# A minibinder on the helical face of sigma-24

The binder covers a largely helical surface of the RNA polymerase subunit sigma-24 from Pseudoalteromonas, where aromatic and aliphatic side chains lie among arginines and polar loops. It is a minibinder of 74 residues. Every structure and outcome here is a computed prediction, and none has been tested experimentally.

Target sequence: MEPSKVALLVLSAQQGNRRAFETLCEAFYQPSWRFAMKLSGQRACADDICQDVWTSVAKKLGQLKEPSAFRAWVFRAIYRRFISQKQGESRFEDTQPEQAYETPDLDTSLSILALINQLADDERHCVYLFYLEQMSLRDIANILDVPQGTVKSRLNRARAQLRAMVNEEQAS

Starting binder: MTVEDILKMLEYAMRLLSKRDDEDSKEALERTKKLYEKIKKTGKVTPSQNIDILFAKAAVREIKQSEGFDDLLQ

The two are predicted to dock like this:
């Protein structure tokens, strides 16, 4: 969905247009659920996080000052909810991909996903948001509640680790 | 995405990166040039090269976002 269309829908929904809000939910529920799944590693946890977050979004949409920041705002709410429930740690051993995640070059995508899943949590979350969700460094910093420099250093380390993993496979 | 599509994307990436003067863009440009030459020479993409293709795509997107303009299309 185009960022300008997102901003228009947010403005309309903030004025009470229920159809505009429903359109936002239809567009952003699945991406937010995929993120919750990457954080928690468990479907039941991801479902609970999304239920709570989308209920809160419906109530607090009027507090969003920048309509074009809607996606990052939702993802931040997902992350904060996950941290609030973080007595459950990230599920390393549950690495099943999301049901709806398929690409025309599936073998390539699965190989990259497997490497990303081997990263430490902080690096893995940054890589997911930056490379797979295509978010800006500023938005990622806001979502994860860390300085932009921290995001950049995590991505630099993650890139080095991912390249090393690829080189080891070639050397074998 | 075909090998031709990948090569066209890498050419676009190199064009955008070459217009920038920061160290991150210079490093990305050099890596993207090496990737392009290898794929062009072999005519195929290896699994290990897919990670560098992902990095090149992200570099393009970051440039477009940091410039704040809608039209960087070539």

Helix 3 of the binder makes most of the starting contacts. It runs from target T108, I112, V166 and Q170, across Y131, R159, L162 and R163, to F130 and the loop at Q134. Each candidate is built on the running best and compared with it. All changes are in the binder.

## The middle of helix 3

The candidate carrying R31W, F55Y and R61L is annotated as affinity-lowering in the prediction. Before the changes, binder R31 in helix 2 rests against target R163 despite their shared charge. Binder F55 sits among target Y131, R159, L162 and R163, and binder R61 hydrogen-bonds to the backbone of target F130 and Q134. Leucine cannot make those bonds, but the candidate has no reliable placement on the target, and no single change can be blamed.

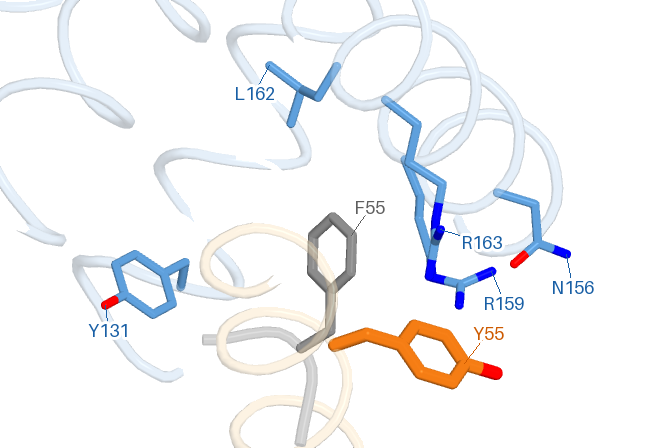
F55Y beside target Y131, R159, L162 and R163, with the old side chain gray, the new one orange and target residues blue, as in all the close-ups. In every panel, a dashed line is a polar contact in that particular model; a bond that most other predictions lack is treated as absent in the text.

Scoring K8R, D24E and F55Y together places their predicted binding below the running best. Binder K8 in helix 1 has no lasting target contact, and D24 in helix 2 only grazes target K152. Both changes keep their charge, so suspicion falls on the hydroxyl that F55Y brings into a largely nonpolar site. That remains an inference, as the change is not isolated and the new complex is uncertain.

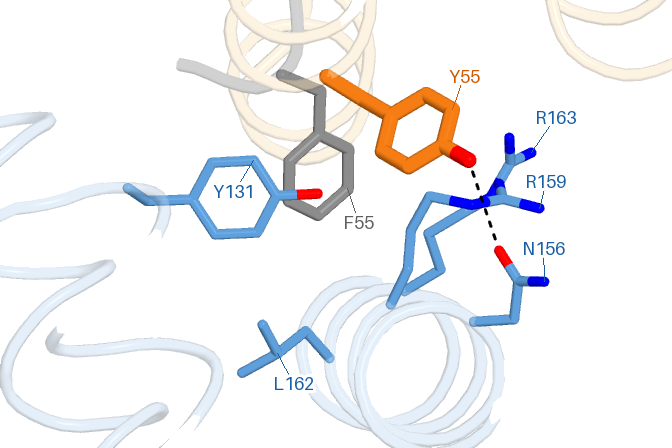
F55Y near target Y131, N156, R159, L162 and R163.

Looking at R61Y, the predicted binding verdict is unfavorable. The arginine lies along target Q134 and donates hydrogen bonds to the backbone there and at F130. A stiff tyrosine ring probably cannot reproduce that reach and bonding, though the candidate yields no dependable pose to confirm it.

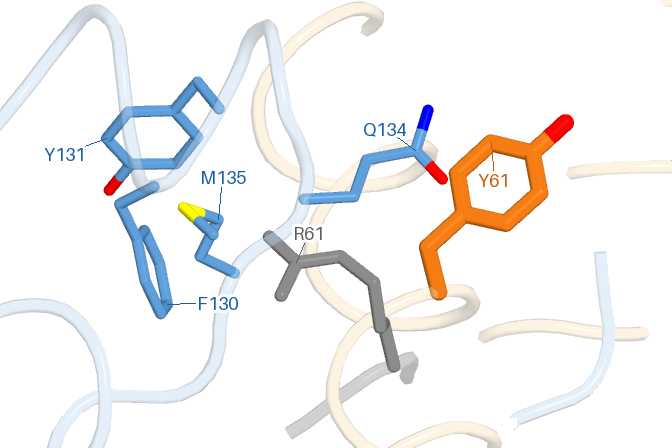
R61Y beside target F130, Y131, Q134 and M135.

F55W is annotated as lowering the computed affinity. Phenylalanine lies against target Y131, L162 and the stems of R159 and R163, whose methylene groups offer a greasy surface. Tryptophan keeps the aromatic character, yet the binder no longer settles in a clear position. The larger ring may not fit.

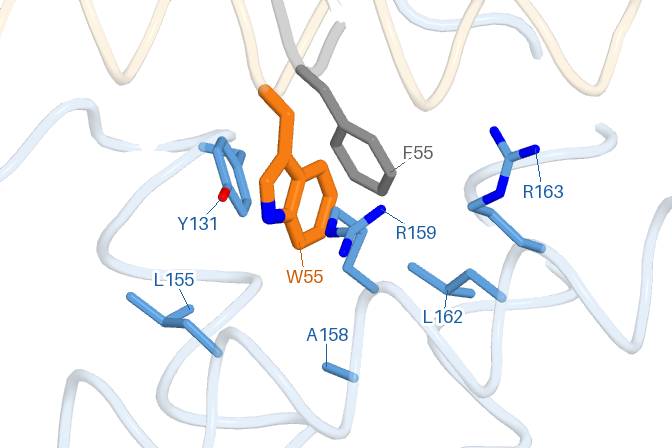
F55W among target Y131, L155, A158, R159, L162 and R163.

F55V scores below the running best in predicted binding, also without a trustworthy pose. Valine is hydrophobic but probably too short to span the gap from target Y131 to L162. With a larger and a smaller residue each faring worse alone, this site appears to select for shape as well as hydrophobicity.

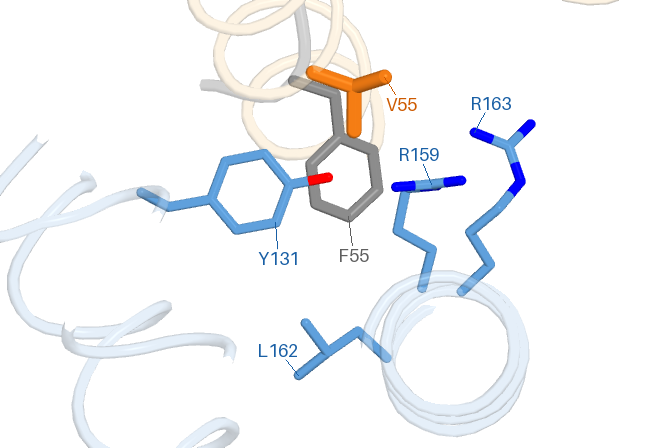
F55V facing target Y131, R159, L162 and R163.

For L54N, A58V and R61M, the computed verdict on binding is unfavorable. Binder L54 originally leans on target Y131, and A58 on F130 and Y131. The changes put a polar amide against a ring, add branching at a close approach and remove the hydrogen-bonding group of binder R61. Any of these could matter, and the new contacts cannot be read with confidence.

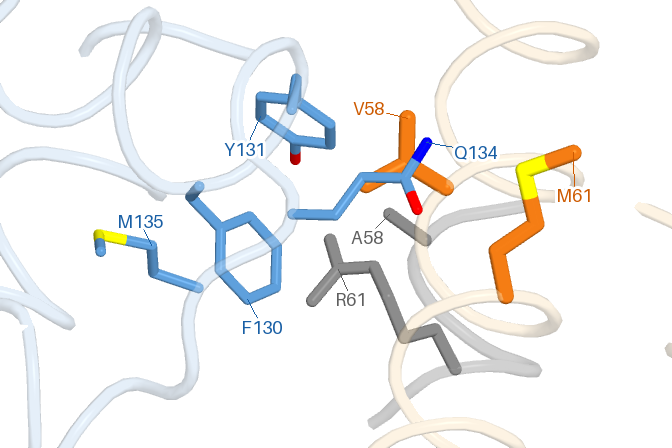
R61M and A58V, laid onto the earlier design's pose, with target F130, Y131, Q134 and M135.

## From the T108 loop to the aromatic pair

N50Y is annotated as weakening predicted binding. Binder N50, near the start of helix 3, touches target T108 and hydrogen-bonds to it. With tyrosine there, the binding arrangement becomes uncertain. A bulky ring may be a poor substitute for an amide beside this polar loop.

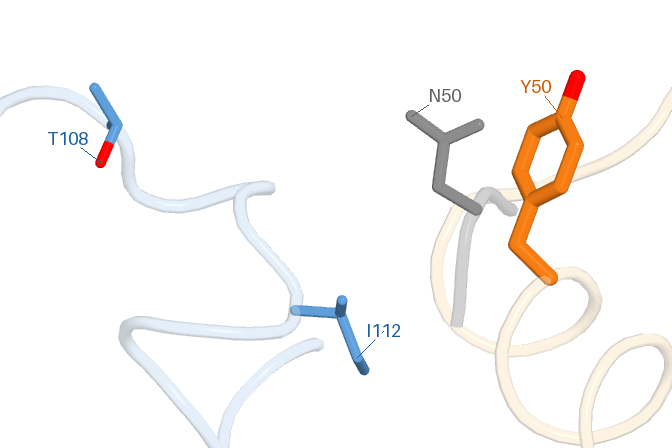
N50Y next to target T108 and I112.

Scoring of I51S, D52W and R61V puts their expected affinity below the running best. Binder I51 normally rests on target I112, and D52 forms a salt bridge with target R163. Serine offers little nonpolar surface, tryptophan has no charge, and valine cannot reach the backbone as binder R61 does. No credible pose emerges, and these possible costs cannot be separated.

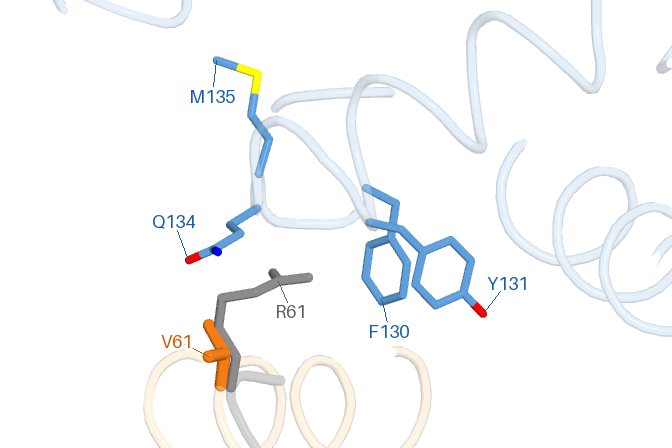
R61V, laid onto the earlier design's pose, near target F130, Y131, Q134 and M135.

Looking at N50F, F55I and A58F, the modelled binding verdict is unfavorable. The candidate gives up the amide that bonds to target T108 and the ring that sits by L162, and it adds a large ring where alanine already meets target F130 and Y131. Crowding is plausible, but the placement is too doubtful to show it. The starting design remains the running best.

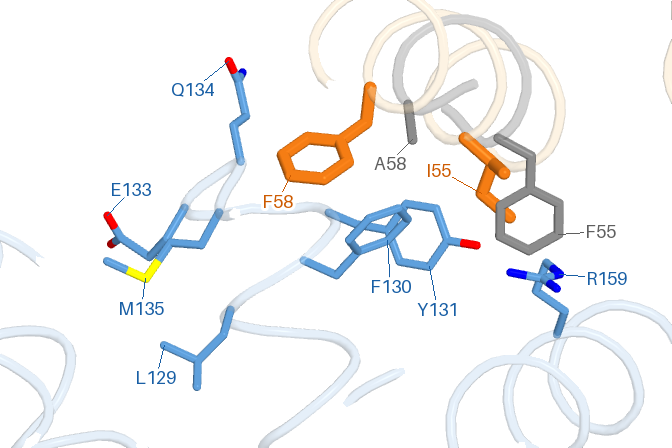
F55I and A58F, laid onto the earlier design's pose, with target F130, Y131, Q134, M135 and R159.

A58G is annotated as strongly affinity-enhancing in the prediction. The alanine methyl presses on target F130 and Y131, whereas glycine only brushes them. Binder R61 now lies against target F130 and keeps its bond to that backbone, while losing the one to Q134. Binder E62 reaches target L137, and binder D24 gains a hydrogen bond to target N156.

Glycine usually costs helix stability, so the likely explanation is that removing the methyl lets the helix seat better on the aromatic pair. This fits the poorer showing of valine and phenylalanine here, although both came with other changes. A58G is carried forward into the running best.

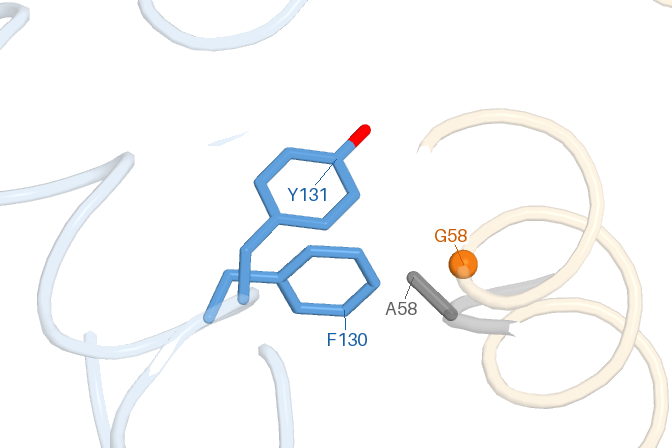
A58G opposite target F130 and Y131.

## The two ends of helix 3

Scoring places S48K, R61Q and E62K below the running best in predicted binding. Binder K48 trades the serine's hydrogen bond to target Q170 for one to N167, and touches V166. Binder Q61 still bonds to the backbone of target F130 and adds that of M135. Binder K62 loses the contact with target L137, only skims F130, and brings positive charge toward the region of target K152.

Elsewhere, the binder M1 backbone bonds to target D107 and binder Q65 to the target Q134 backbone, while binder D24 loses its bond to N156. The charge reversal may be costly, but it is not isolated. New hydrogen bonds evidently do not guarantee a better prediction.

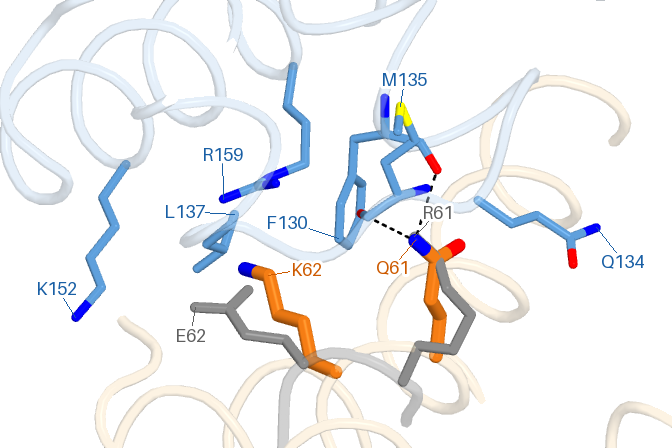
R61Q and E62K with target F130, Q134, M135, L137 and K152.

For D70Q, the predicted binding verdict is neutral. Neither residue holds a contact with the target from this far end of helix 3, which probably explains why removing the charge matters so little. The change is not kept.

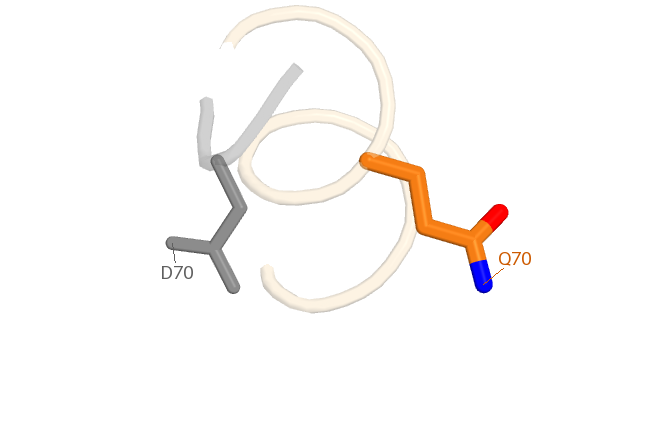
D70Q, with the old binder laid onto the new pose and no target residue near enough to draw.

The combination of N50E, I51L and D52E is annotated as raising predicted affinity. In the running best, binder N50 only just reaches target S109 and I112, whereas E50 hydrogen-bonds to S109. Binder L51 keeps the isoleucine's contacts with target L162 and V166 and exchanges I112 for R163. Binder E52 preserves the salt bridge to R163.

Binder D24 loses its bond to target N156, and binder S48 keeps its bond to Q170 with less close contact. Longer acidic side chains and a reshaped hydrophobic one may suit the way the helix now sits, but none earns the credit alone. All three are carried forward with A58G.

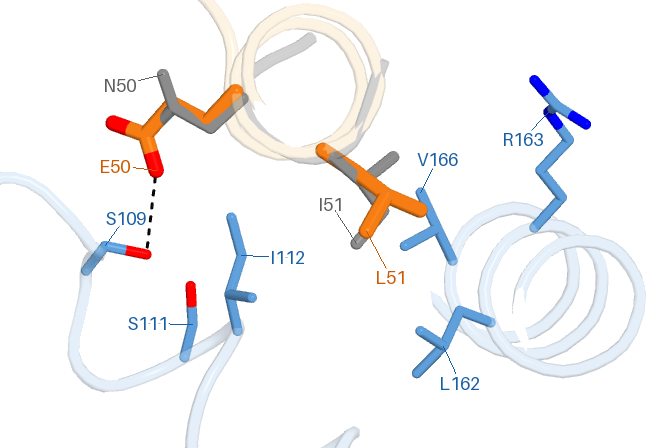
I51L and N50E among target S109, S111, I112, L162, R163 and V166.

## The rim of the interface

Scoring of M1Y, R31E and K57R places the candidate below the running best in computed affinity. Binder M1 and K57 have only glancing contact with target D107, whereas Y1 rests on it and R57 forms a salt bridge. R31E removes the like-charge pairing with target R163, but the glutamate hardly reaches that residue. Losing the arginine's close contact may outweigh the electrostatic relief, though the contacts do not clearly explain the result.

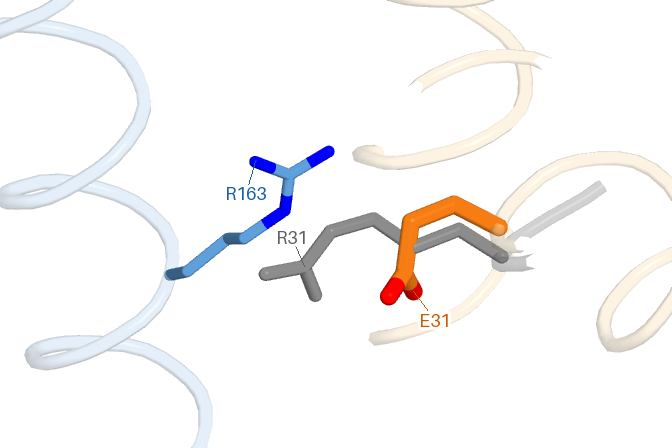
R31E beside target R163.

Looking at P47L, the expected effect on binding is neutral. Proline at the start of helix 3 has no stable target contact, while leucine reaches target S111 and I112. Binder E50 also meets I112, but binder S48 loses its hydrogen bond to target Q170. Gain and loss may cancel, and the proline stays.

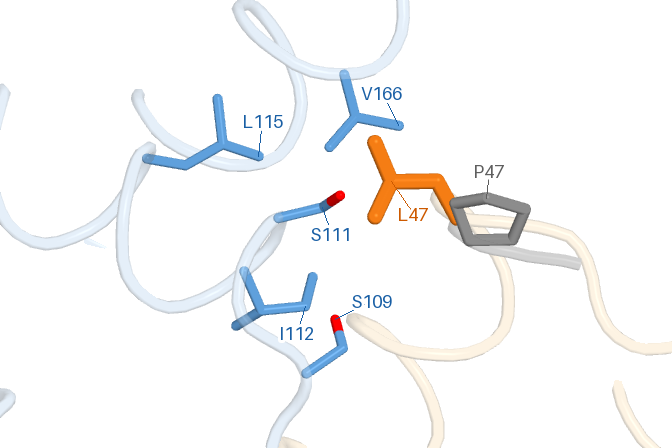
P47L near target S109, S111, I112, L115 and V166.

Q65R is annotated as affinity-preserving in the prediction. Arginine keeps the glutamine's contact with target S136 and adds hydrogen bonds to the backbone of Q134 and M135, while binder E62 gains contact with target F130. Bonds at an exposed edge compete with water, which may be why they bring no clear benefit. The glutamine stays.

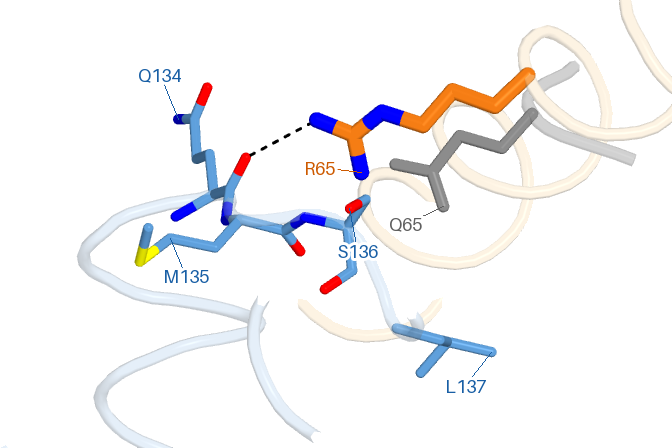
Q65R along target Q134, M135, S136 and L137.

E62Q scores level with the running best in predicted binding. The glutamate lies against target L137 and forms a salt bridge with K152, whereas glutamine loses the bridge and only lightly meets F130 and L137. Binder K57 gains a salt bridge to target D107, perhaps compensating. The charge at position 62 appears dispensable here, but the change is not adopted.

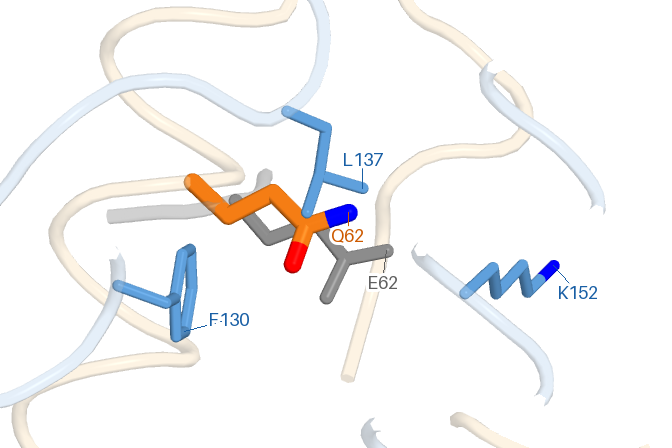
E62Q beside target F130, L137 and K152.

## What the target asks of a binder

The best design overall carries N50E, I51L, D52E and A58G. It is predicted to bind far better than the start, with a confidently modelled interface.

Final binder: MTVEDILKMLEYAMRLLSKRDDEDSKEALERTKKLYEKIKKTGKVTPSQELEILFAKGAVREIKQSEGFDDLLQ

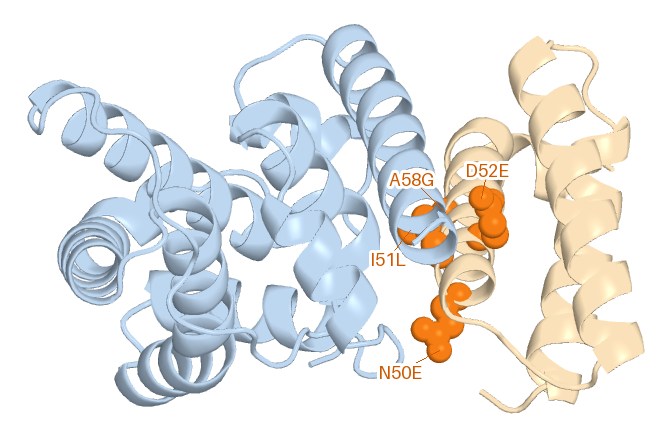
The whole final complex, with the target pale blue, the binder pale orange and side chains that differ from the start as orange spheres.

The predictions favor a helix with glycine at binder position 58, leaving room for target F130 and Y131. They favor phenylalanine at 55, among target Y131, R159, L162 and R163, flanked by L54 on Y131 and L51 on L162, R163 and V166. Around this core, binder E50 bonds to target S109, E52 pairs with R163, S48 bonds to Q170, and R61 reaches the F130 backbone. Support for positions 50 to 52 applies to them as a group, and L54 is never varied alone.

At the rim, binder positions 47, 62, 65 and 70 each tolerate the single change tried, and extra contacts from 47 or 65 bring no clear predicted gain. The predictions argue against tryptophan or valine at 55 and tyrosine at 50 or 61, all tested on the starting design. Less directly, they also disfavor added bulk at 58.